# Side-chain edits to a minibinder against a Haemophilus glycosyltransferase

The starting design was a helical minibinder of 69 residues, which set its first and third helices against a largely helical surface of a glycosyltransferase family 25 protein from Haemophilus parahaemolyticus. All structures and outcomes described here were computed, and none was tested experimentally.

Target sequence, possibly a single domain: MKKVIHYVLYSEQQAPLLKDKPYFTPILTINATQIEAIDTALIFNTQKAFEKLNRLITNREIAHTLSHIKCWKAIAENSELDDEDFALIAECSVNLVGNFQQLAQDYANRYPSYGIIKLQSNAGGRLFQDGNNVDAFIYGDISQYNKGCALYLIRKDIAKKLTTQIAETKPHWLAEQFTEFHEPSN

Starting binder sequence: SDEKEEKIRRMTDLYGQAILYFLLGDREEFEKAFNKAEDIFAELPKFKEAKEIKDKLVKYLKERKGNQQ

In silico complex, binder last:
């Protein structure tokens, strides 16, 4: 049976909401004001991101991605997890309904070969290839670039792979792209 | 020279990496990158450009460290 540890990404303004998630490990997010005073090219591979996304990325998008990376590092360093175990990552604004703990556990046990399992529905698509449809209802700040990573499972070895890659080259994609199943992260 | 310019670039990138790991809360990787940048700066201390870059980035870290409580 795969172990699943729960993480919640929260801003300082969202700290009061943590009382509703007492068994989650809280990860304080990075916001755009923290990076405004420096050239973001020092902390993010903005040239490569421009080449891959065919557009400029914003300080908000950089901060959002760094917040997920902060969580991946915590998972990679969590000695309570084996490499094949999972973490559930939830952005704080996600409305978790039903028996989401059992849902997350069931997916980790049933699909252990998937390194990242998205538990949110996307418009027009299904999250998984086995024909089972699972809707994790999401309510929160939905930008086009953030909706793919508001609620997901990540296997520890994938969090380690991503954080190792980022240590070598700086981040070059947004959190949504880093977590896509058809990208180098799988 | 091209050699000095390359050293300044490497120093700047390493201070940037230190800032990244500071934001991520990774003390070990922060210290590794920061110390490597300091070692390169020690080879360049007479160059105003290198000192100006170092002073700006170290000031950012000091201001953020004082605000982390």
């Amino acid at each position: 049976m795969k172990k699943v540890i729960h993480y919640v990404l929260y801003s300082e303004q969202q700290a009061p909401l943590l009382k509703d998630k007492p068994y989650f490990t809280p990860i304080l997010t990075i916001n755009a004001t923290q990076i405004e005073a420096i050239d973001t090219a020092l902390i993010f591979n903005t040239q490569k991101a421009f080449e891959k996304l065919n557009r400029l990325i914003t300080n908000r998008e950089i901060a959002h991605t760094l917040s997920h990376i902060k969580c991946w590092k915590a998972i990679a360093e969590n000695s309570e997890l084996d490499d094949e175990d999972f973490a559930l990552i939830a952005e704080c604004s996600v409305n978790l309904v039903g028996n989401f703990q059992q849902l997350a556990q069931d997916y980790a046990n049933r699909y252990p070969s998937y390194g990242i399992i998205k538990l949110q529905s996307n418009a027009g698509g299904r999250l998984f290839q086995d024909g089972n449809n699972v809707d994790a209802f999401i309510y929160g700040d939905i930008s086009q670039y953030n909706k793919g990573c508001a609620l997901y499972l990540i296997r520890k070895d994938i969090a380690k792979k991503l954080t190792t890659q980022i240590a070598e080259t700086k981040p070059h994609w947004l959190a949504e792209q880093f977590t896509e199943f058809h990208e180098p992260s799988n | 020279s091209d050699e000095k310019e390359e050293k300044i670039r490497r120093m700047t990138d390493l201070y940037g990496q230190a800032i990244l790991y500071f934001l991520l809360g990774d003390r070990e990787e922060f210290e590794k990158a920061f110390n490597k940048a300091e070692d390169i700066f020690a080879e360049l201390p007479k160059f105003k450009e290198a000192k100006e870059i170092k002073d700006k980035l170290v000031k950012y870290l000091k201001e953020r460290k004082g605000n982390q409580q």

On binder helix 1, I19 and L20 rested on target I43, with L20 also reaching L66. Binder Y21 met target A167, and L24 lay among target L66, I69, K70 and K73. In the following loop, D26 formed a salt bridge with target K73, close to the like-charged E77. On helix 3, L57 touched target L42 and R64 touched target Q34, while Y60 lay against target A37 and I38 and hydrogen-bonded to the Q34 backbone.

## Trial 1: K51->R

For the K51->R variant, the predicted strength of binding persisted. Neither basic side chain made steady contact with the target from this helix 3 position. Elsewhere, binder Y21 left target A167 at no evident cost. The edit was not kept.

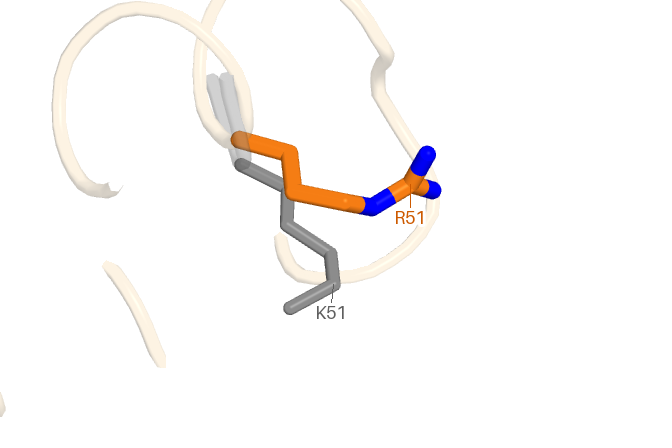
K51->R, with the old side chain gray and the new one orange; target residues, blue in close-ups, are too distant to appear here. Only one of the repeated predictions is pictured each time, with dashes for its possible hydrogen bonds; the text counts only contacts that most of the models share.

## Trial 2: R64->N

R64->N left the design an about equally good binder in the prediction. The shorter asparagine only grazed target Q34, while binder Q69 gained target L28 and Y21 lost target A167. The arginine contact therefore seemed dispensable, but the starting design was retained.

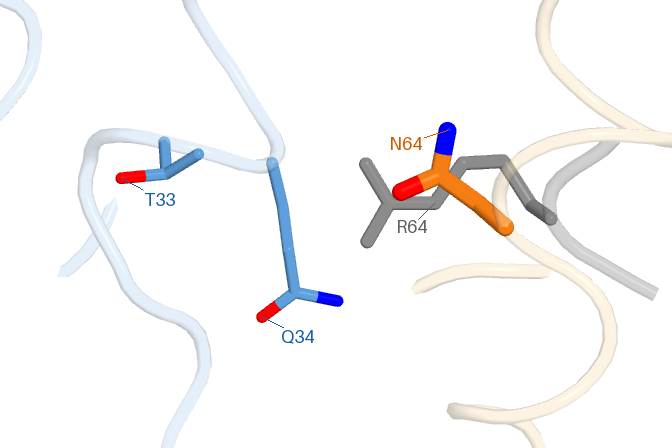
R64->N beside target T33 and Q34.

## Trial 3: R64->F

Modelling indicated that R64->F left the interface about as strong as before. The ring preserved the contact with target Q34 and extended to A37. This broader contact brought no clear gain, and the edit was set aside.

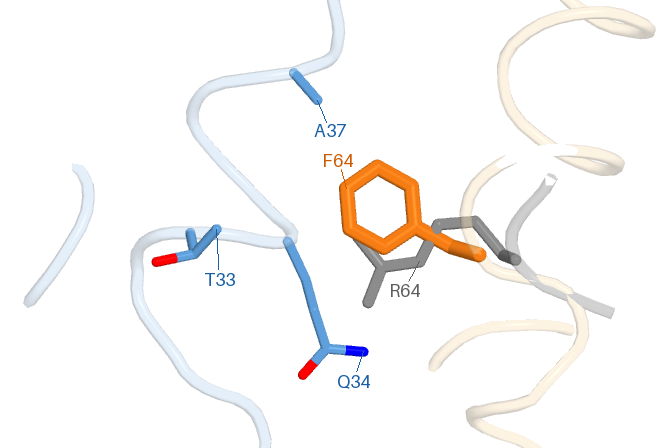
R64->F with target T33, Q34 and A37.

## Trial 4: Y21->L/L24->P

Y21->L/L24->P was a large predicted setback. The variant could not be placed reliably on the target, so its contacts were unknown. Proline lacks the amide hydrogen that a helix needs, and it may have distorted helix 1 where L24 had met target L66, I69, K70 and K73. Its effect could not be separated from that of replacing Y21.

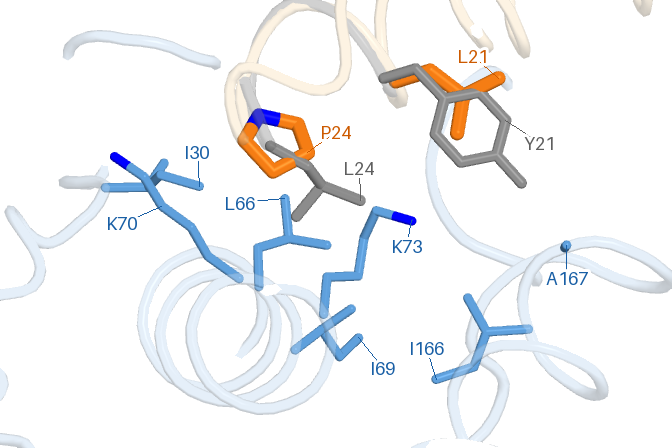
Y21->L/L24->P laid onto the earlier design's pose, near target L66, I69, K70, K73 and A167.

## Trial 5: G16->S/L57->P

With G16->S/L57->P, the binder was predicted to hold the target less firmly. Where glycine had scarcely reached the target, S16 hydrogen-bonded to the backbone of target L42, but P57 gave up most of the leucine's contact with that residue. Binder L20, Y21 and L24 also lost contacts, although L23 gained target I43 and K56 paired with target D39. Proline within helix 3 plausibly outweighed these gains, though neither edit was tried alone.

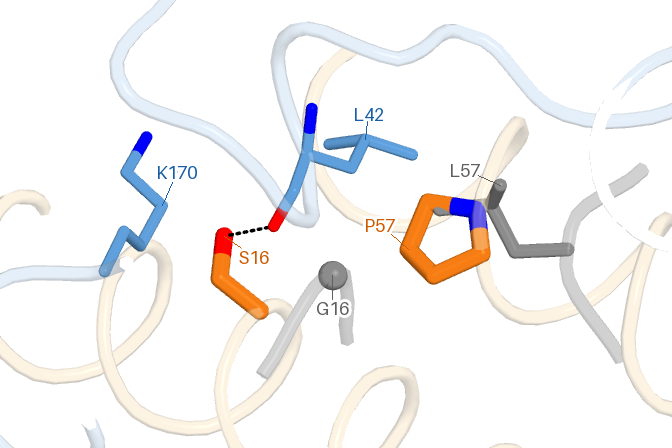
G16->S/L57->P with target L42 and K170.

## Trial 6: Y60->K/R64->F

The Y60->K/R64->F variant was expected to bind worse. Binder K60 hydrogen-bonded to the backbone of target A37, replacing the tyrosine's bond to Q34 and its packing against A37 and I38. Binder F64 lay on target I38 instead of Q34. Because R64->F alone had been neutral, loss of the tyrosine was the likelier cause.

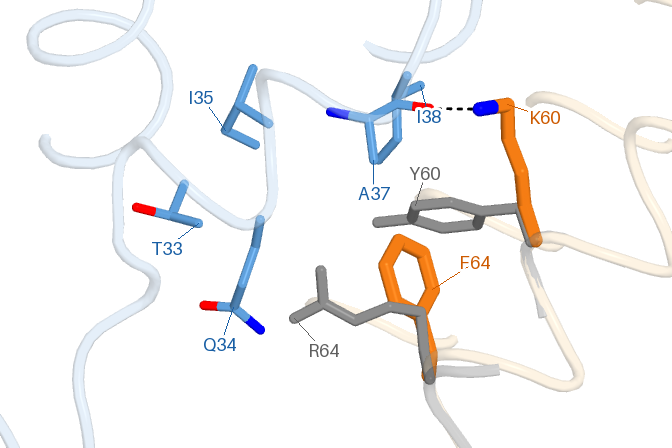
Y60->K/R64->F facing target Q34, A37 and I38.

## Trial 7: L57->V/R64->L

For the L57->V/R64->L variant, the computed strength of binding grew. On helix 3, L64 maintained the contact with target Q34, whereas the shorter V57 only brushed target L42. Binder K56 gained a salt bridge to target D39, while L20, Y21 and L24 lost target I43, A167 and L66, respectively.

These contacts did not readily explain the gain. Smaller side chains may have let helix 3 settle differently, but neither edit could be credited alone. Both were carried forward in the best design so far.

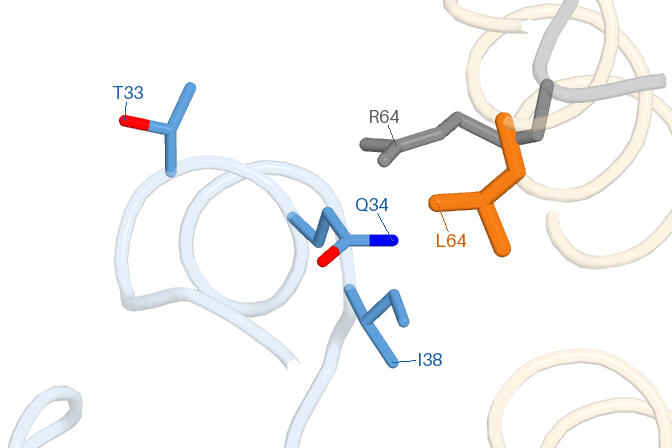
R64->L beside target T33, Q34 and I38.

## Trial 8: T12->G/L23->M

T12->G/L23->M left the design a weaker predicted binder. On helix 1, M23 pressed against target I30, I38 and L66, which leucine had only skimmed, and position 12 stayed at the fringe of target L42. Glycine may have destabilized the helix, or ordering a flexible methionine may have cost more than its contacts returned.

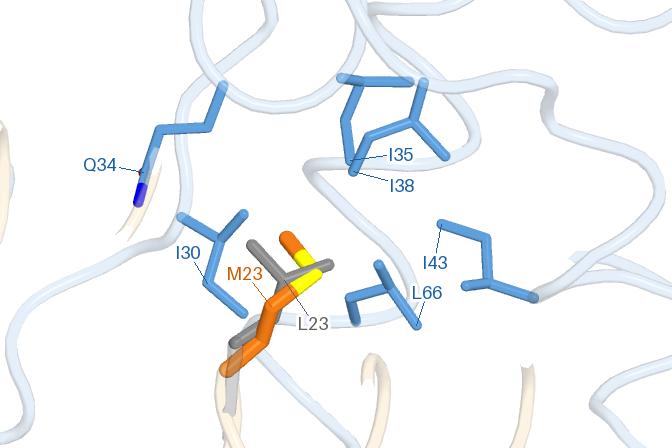
L23->M among target I30, Q34, I35, I38, I43 and L66.

## Trial 9: N67->M

Modelling indicated that N67->M strengthened the interface. Near the end of helix 3, asparagine had made no lasting target contact, whereas methionine lay against target T33 and Q34. Its longer, nonpolar side chain probably covered the carbon-rich parts of these polar residues. Binder L20 regained target I43 and L23 gained target Q34, although the K56 salt bridge was lost. The edit joined V57 and L64 in the best design so far.

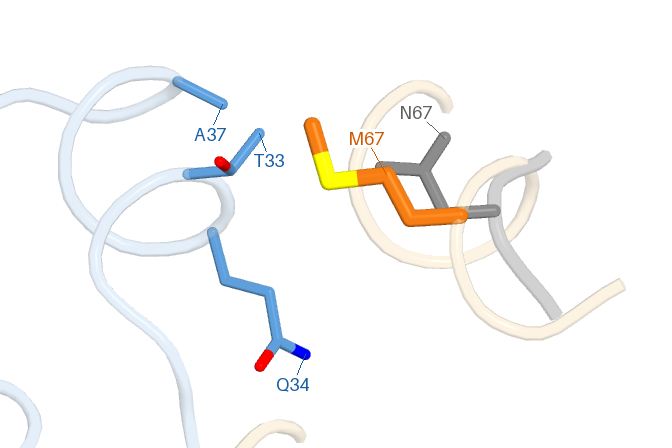
N67->M with target T33, Q34 and A37.

## Trial 10: M67->H

M67->H amounted to a predicted setback. Histidine did not hold target T33 and Q34 as methionine had. Binder L20 also lost target I43 and L66, and L23 lost target Q34. Like asparagine, the polar ring seemed poorly suited to this site, and the losses on helix 1 suggested that position 67 influenced how the whole binder sat.

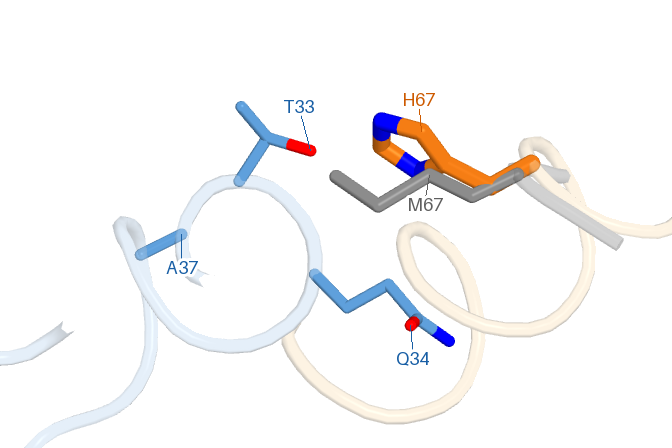
M67->H near target T33, Q34 and A37.

## Trial 11: L23->H/L64->K

With L23->H/L64->K, the modelled binder held the target far less firmly. H23 touched target Q34 and I35 in place of I30 and Q34. K64 traded packing against target Q34 and I38 for a hydrogen bond to the Q34 backbone. Binder Y60 also bonded to that backbone but left target D39, and L20 lost target I43 and L66. The new hydrogen bonds apparently could not replace the nonpolar packing, though each edit's share was unresolved.

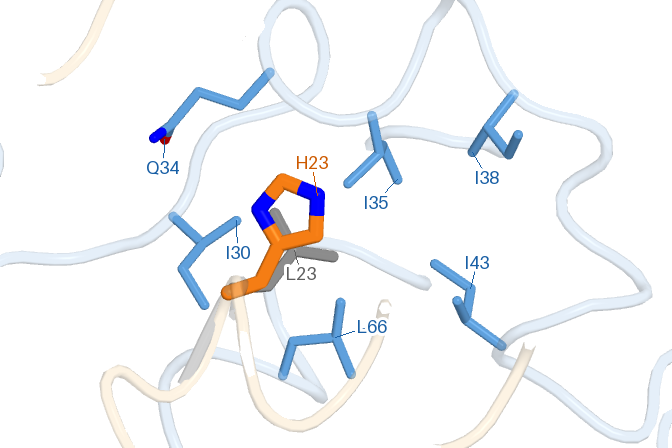
L23->H among target I30, Q34, I35 and I38.

## Trial 12: L24->F/Y60->F

The L24->F/Y60->F variant was predicted to bind worse. F24 kept target I69 and K70 and added I30, L66 and K73, while F60 kept target I38, D39 and L42 and added A37. Binder I19 gained target L42 and K56 paired with target D39, but D26 no longer packed against target K73. The mostly expanded contacts did not explain the decline; crowding at position 24 and loss of the tyrosine hydroxyl were both possible causes.

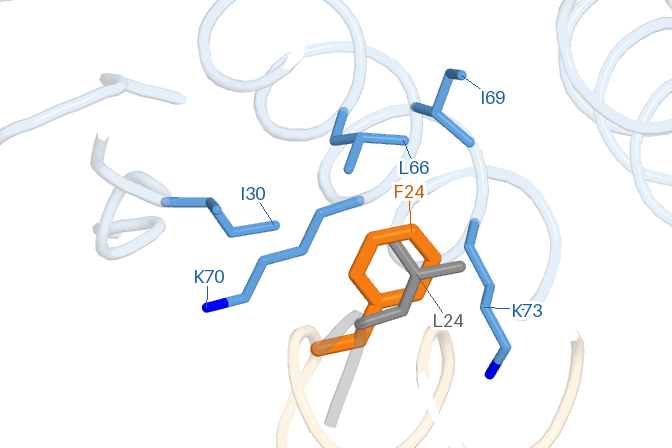
L24->F with target I30, L66, I69, K70 and K73.

## Trial 13: Q17->L

For the Q17->L variant, predicted binding strength held steady. On helix 1, glutamine had hydrogen-bonded to the backbone of target A167, and leucine rested against the same residue. The polar and nonpolar contacts appeared roughly interchangeable, and Q17 was retained.

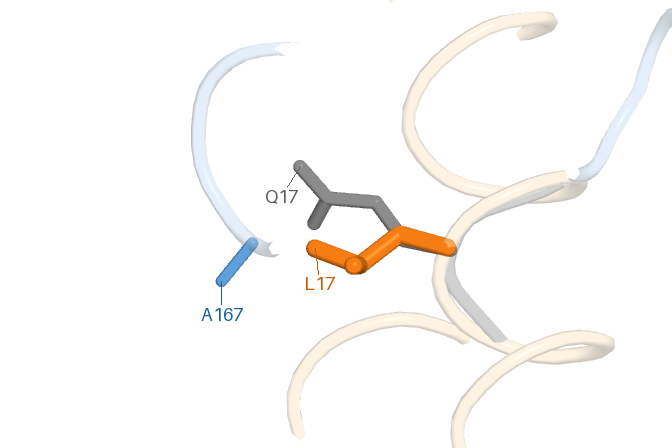
Q17->L beside target A167.

## Trial 14: I19->P

I19->P made the design a weaker binder in the prediction. Proline touched target I38 and I43 just as isoleucine had, so the contacts offered no explanation. Strain in helix 1 was a reasonable inference.

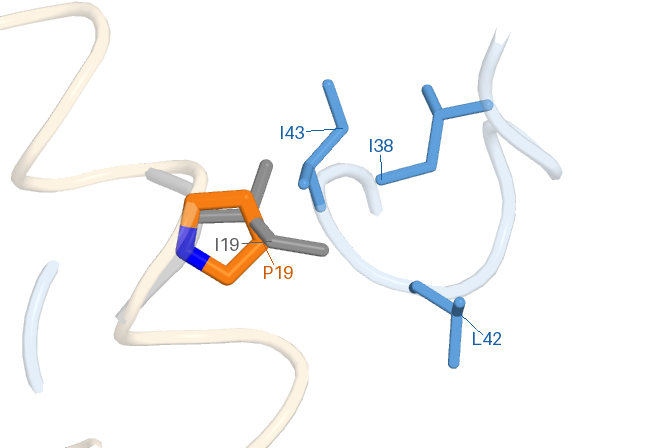
I19->P facing target I38, L42 and I43.

## Trial 15: K32->E/E43->G

Modelling indicated that K32->E/E43->G left the interface intact. Both positions lay on binder helix 2 and had no persistent target contact before or after, which probably explained why a charge reversal and a glycine were tolerated. Neither was kept.

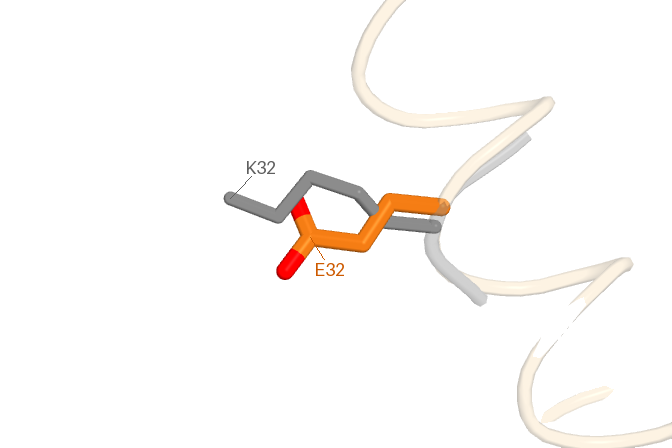
K32->E, with no target residue near enough to be drawn.

## Trial 16: I19->L

I19->L was predicted to be a neutral change. Leucine kept target I38 and I43 and added L42. Binder L23 moved from target Q34 to I43, and K56 formed a salt bridge with target D39. This hydrophobic patch seemed to accept either isomer, in contrast to proline. I19 was retained.

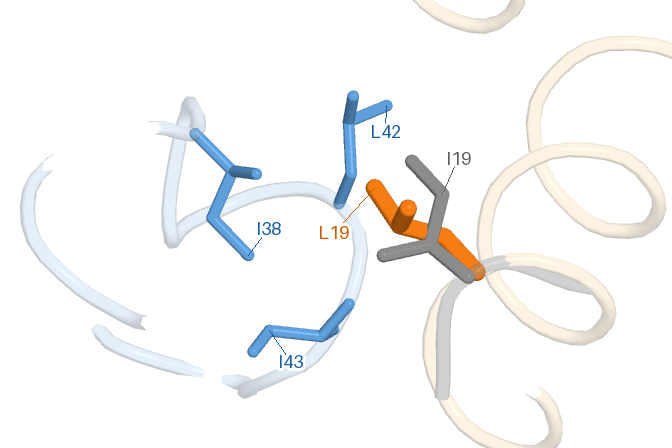
I19->L with target I38, L42 and I43.

## Trial 17: Y21->H/E63->G

With Y21->H/E63->G, the binder was computed to hold the target less firmly. Y21 had leaned on target K73, whereas H21 only grazed target A167, and G63 lost the glutamate's slight contact with target A37. Binder L20, L23 and Y60 lost target L66, Q34 and D39, respectively, although Y60 gained a hydrogen bond to the Q34 backbone. The smaller ring, a glycine loosening helix 3, or both may have been responsible.

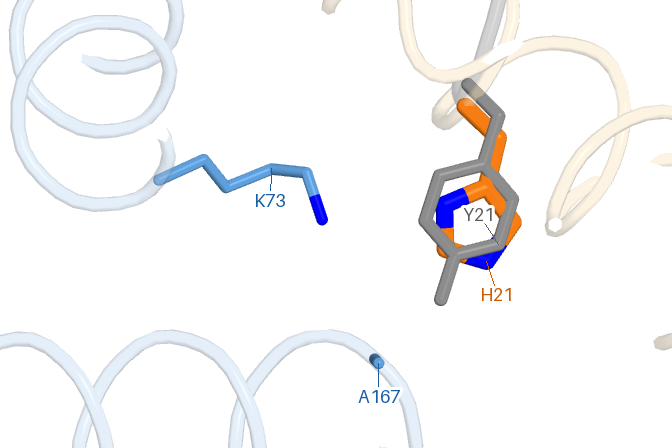
Y21->H near target K73 and A167.

## Trial 18: L23->R/L24->I

The L23->R/L24->I variant was expected to bind far worse. The binder's leucines had covered target I30, Q34, I69 and K70, but no dependable binding arrangement emerged for the variant. Burying an arginine in largely nonpolar surroundings was probably costly, and the beta-branched isoleucine may also have fitted poorly.

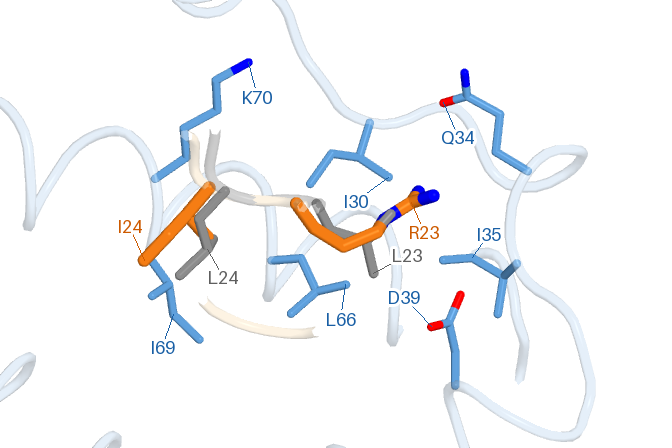
L23->R/L24->I with target I30, Q34, L66, I69 and K70.

## Final design: L57->V/R64->L/N67->M

The best design overall came from trial 9 and carried L57->V/R64->L/N67->M. It was predicted to bind far better than the starting design, and its interface was modelled with confidence.

Final binder sequence: SDEKEEKIRRMTDLYGQAILYFLLGDREEFEKAFNKAEDIFAELPKFKEAKEIKDKVVKYLKELKGMQQ

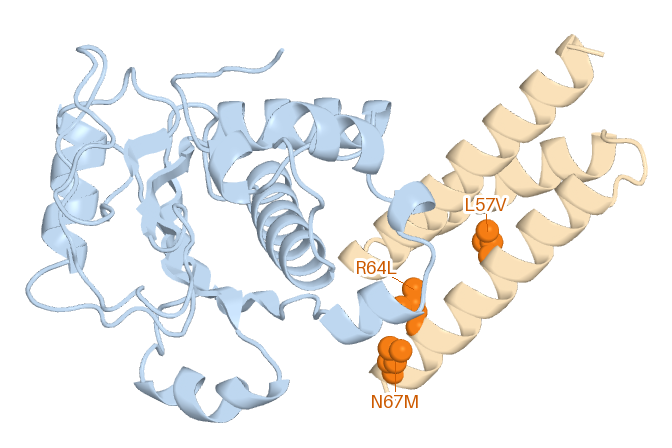
The final complex, with the target pale blue, the binder pale orange and the side chains changed by L57->V/R64->L/N67->M as orange spheres.

## What the predictions favored

The predictions favored aliphatic side chains on binder helix 1: isoleucine or leucine at 19 against target I38 and I43, L20 against target I43 and L66, L23 against target I30 and Q34, and L24 against target I69 and K70. Every replacement of L23 or L24 fared worse, although each came with a second edit. Nearby, binder Y21 and D26 engaged target K73, and position 17 accepted glutamine or leucine.

On helix 3, they favored tyrosine at 60 over target I38, D39 and L42, the pairing of V57 with L64, and methionine at 67 against target T33 and Q34. That methionine was the only gain traced to a single edit, and it outperformed both asparagine and histidine. Edits away from the target, at binder positions 32, 43 and 51, changed little.

The predictions argued against proline in either contacting helix and, less certainly, against new glycines there or polar and charged replacements at binder positions 23 and 60. Extra contacts or hydrogen bonds did not by themselves signal a better design. This surface appeared to reward well-fitted nonpolar side chains on undisturbed helices.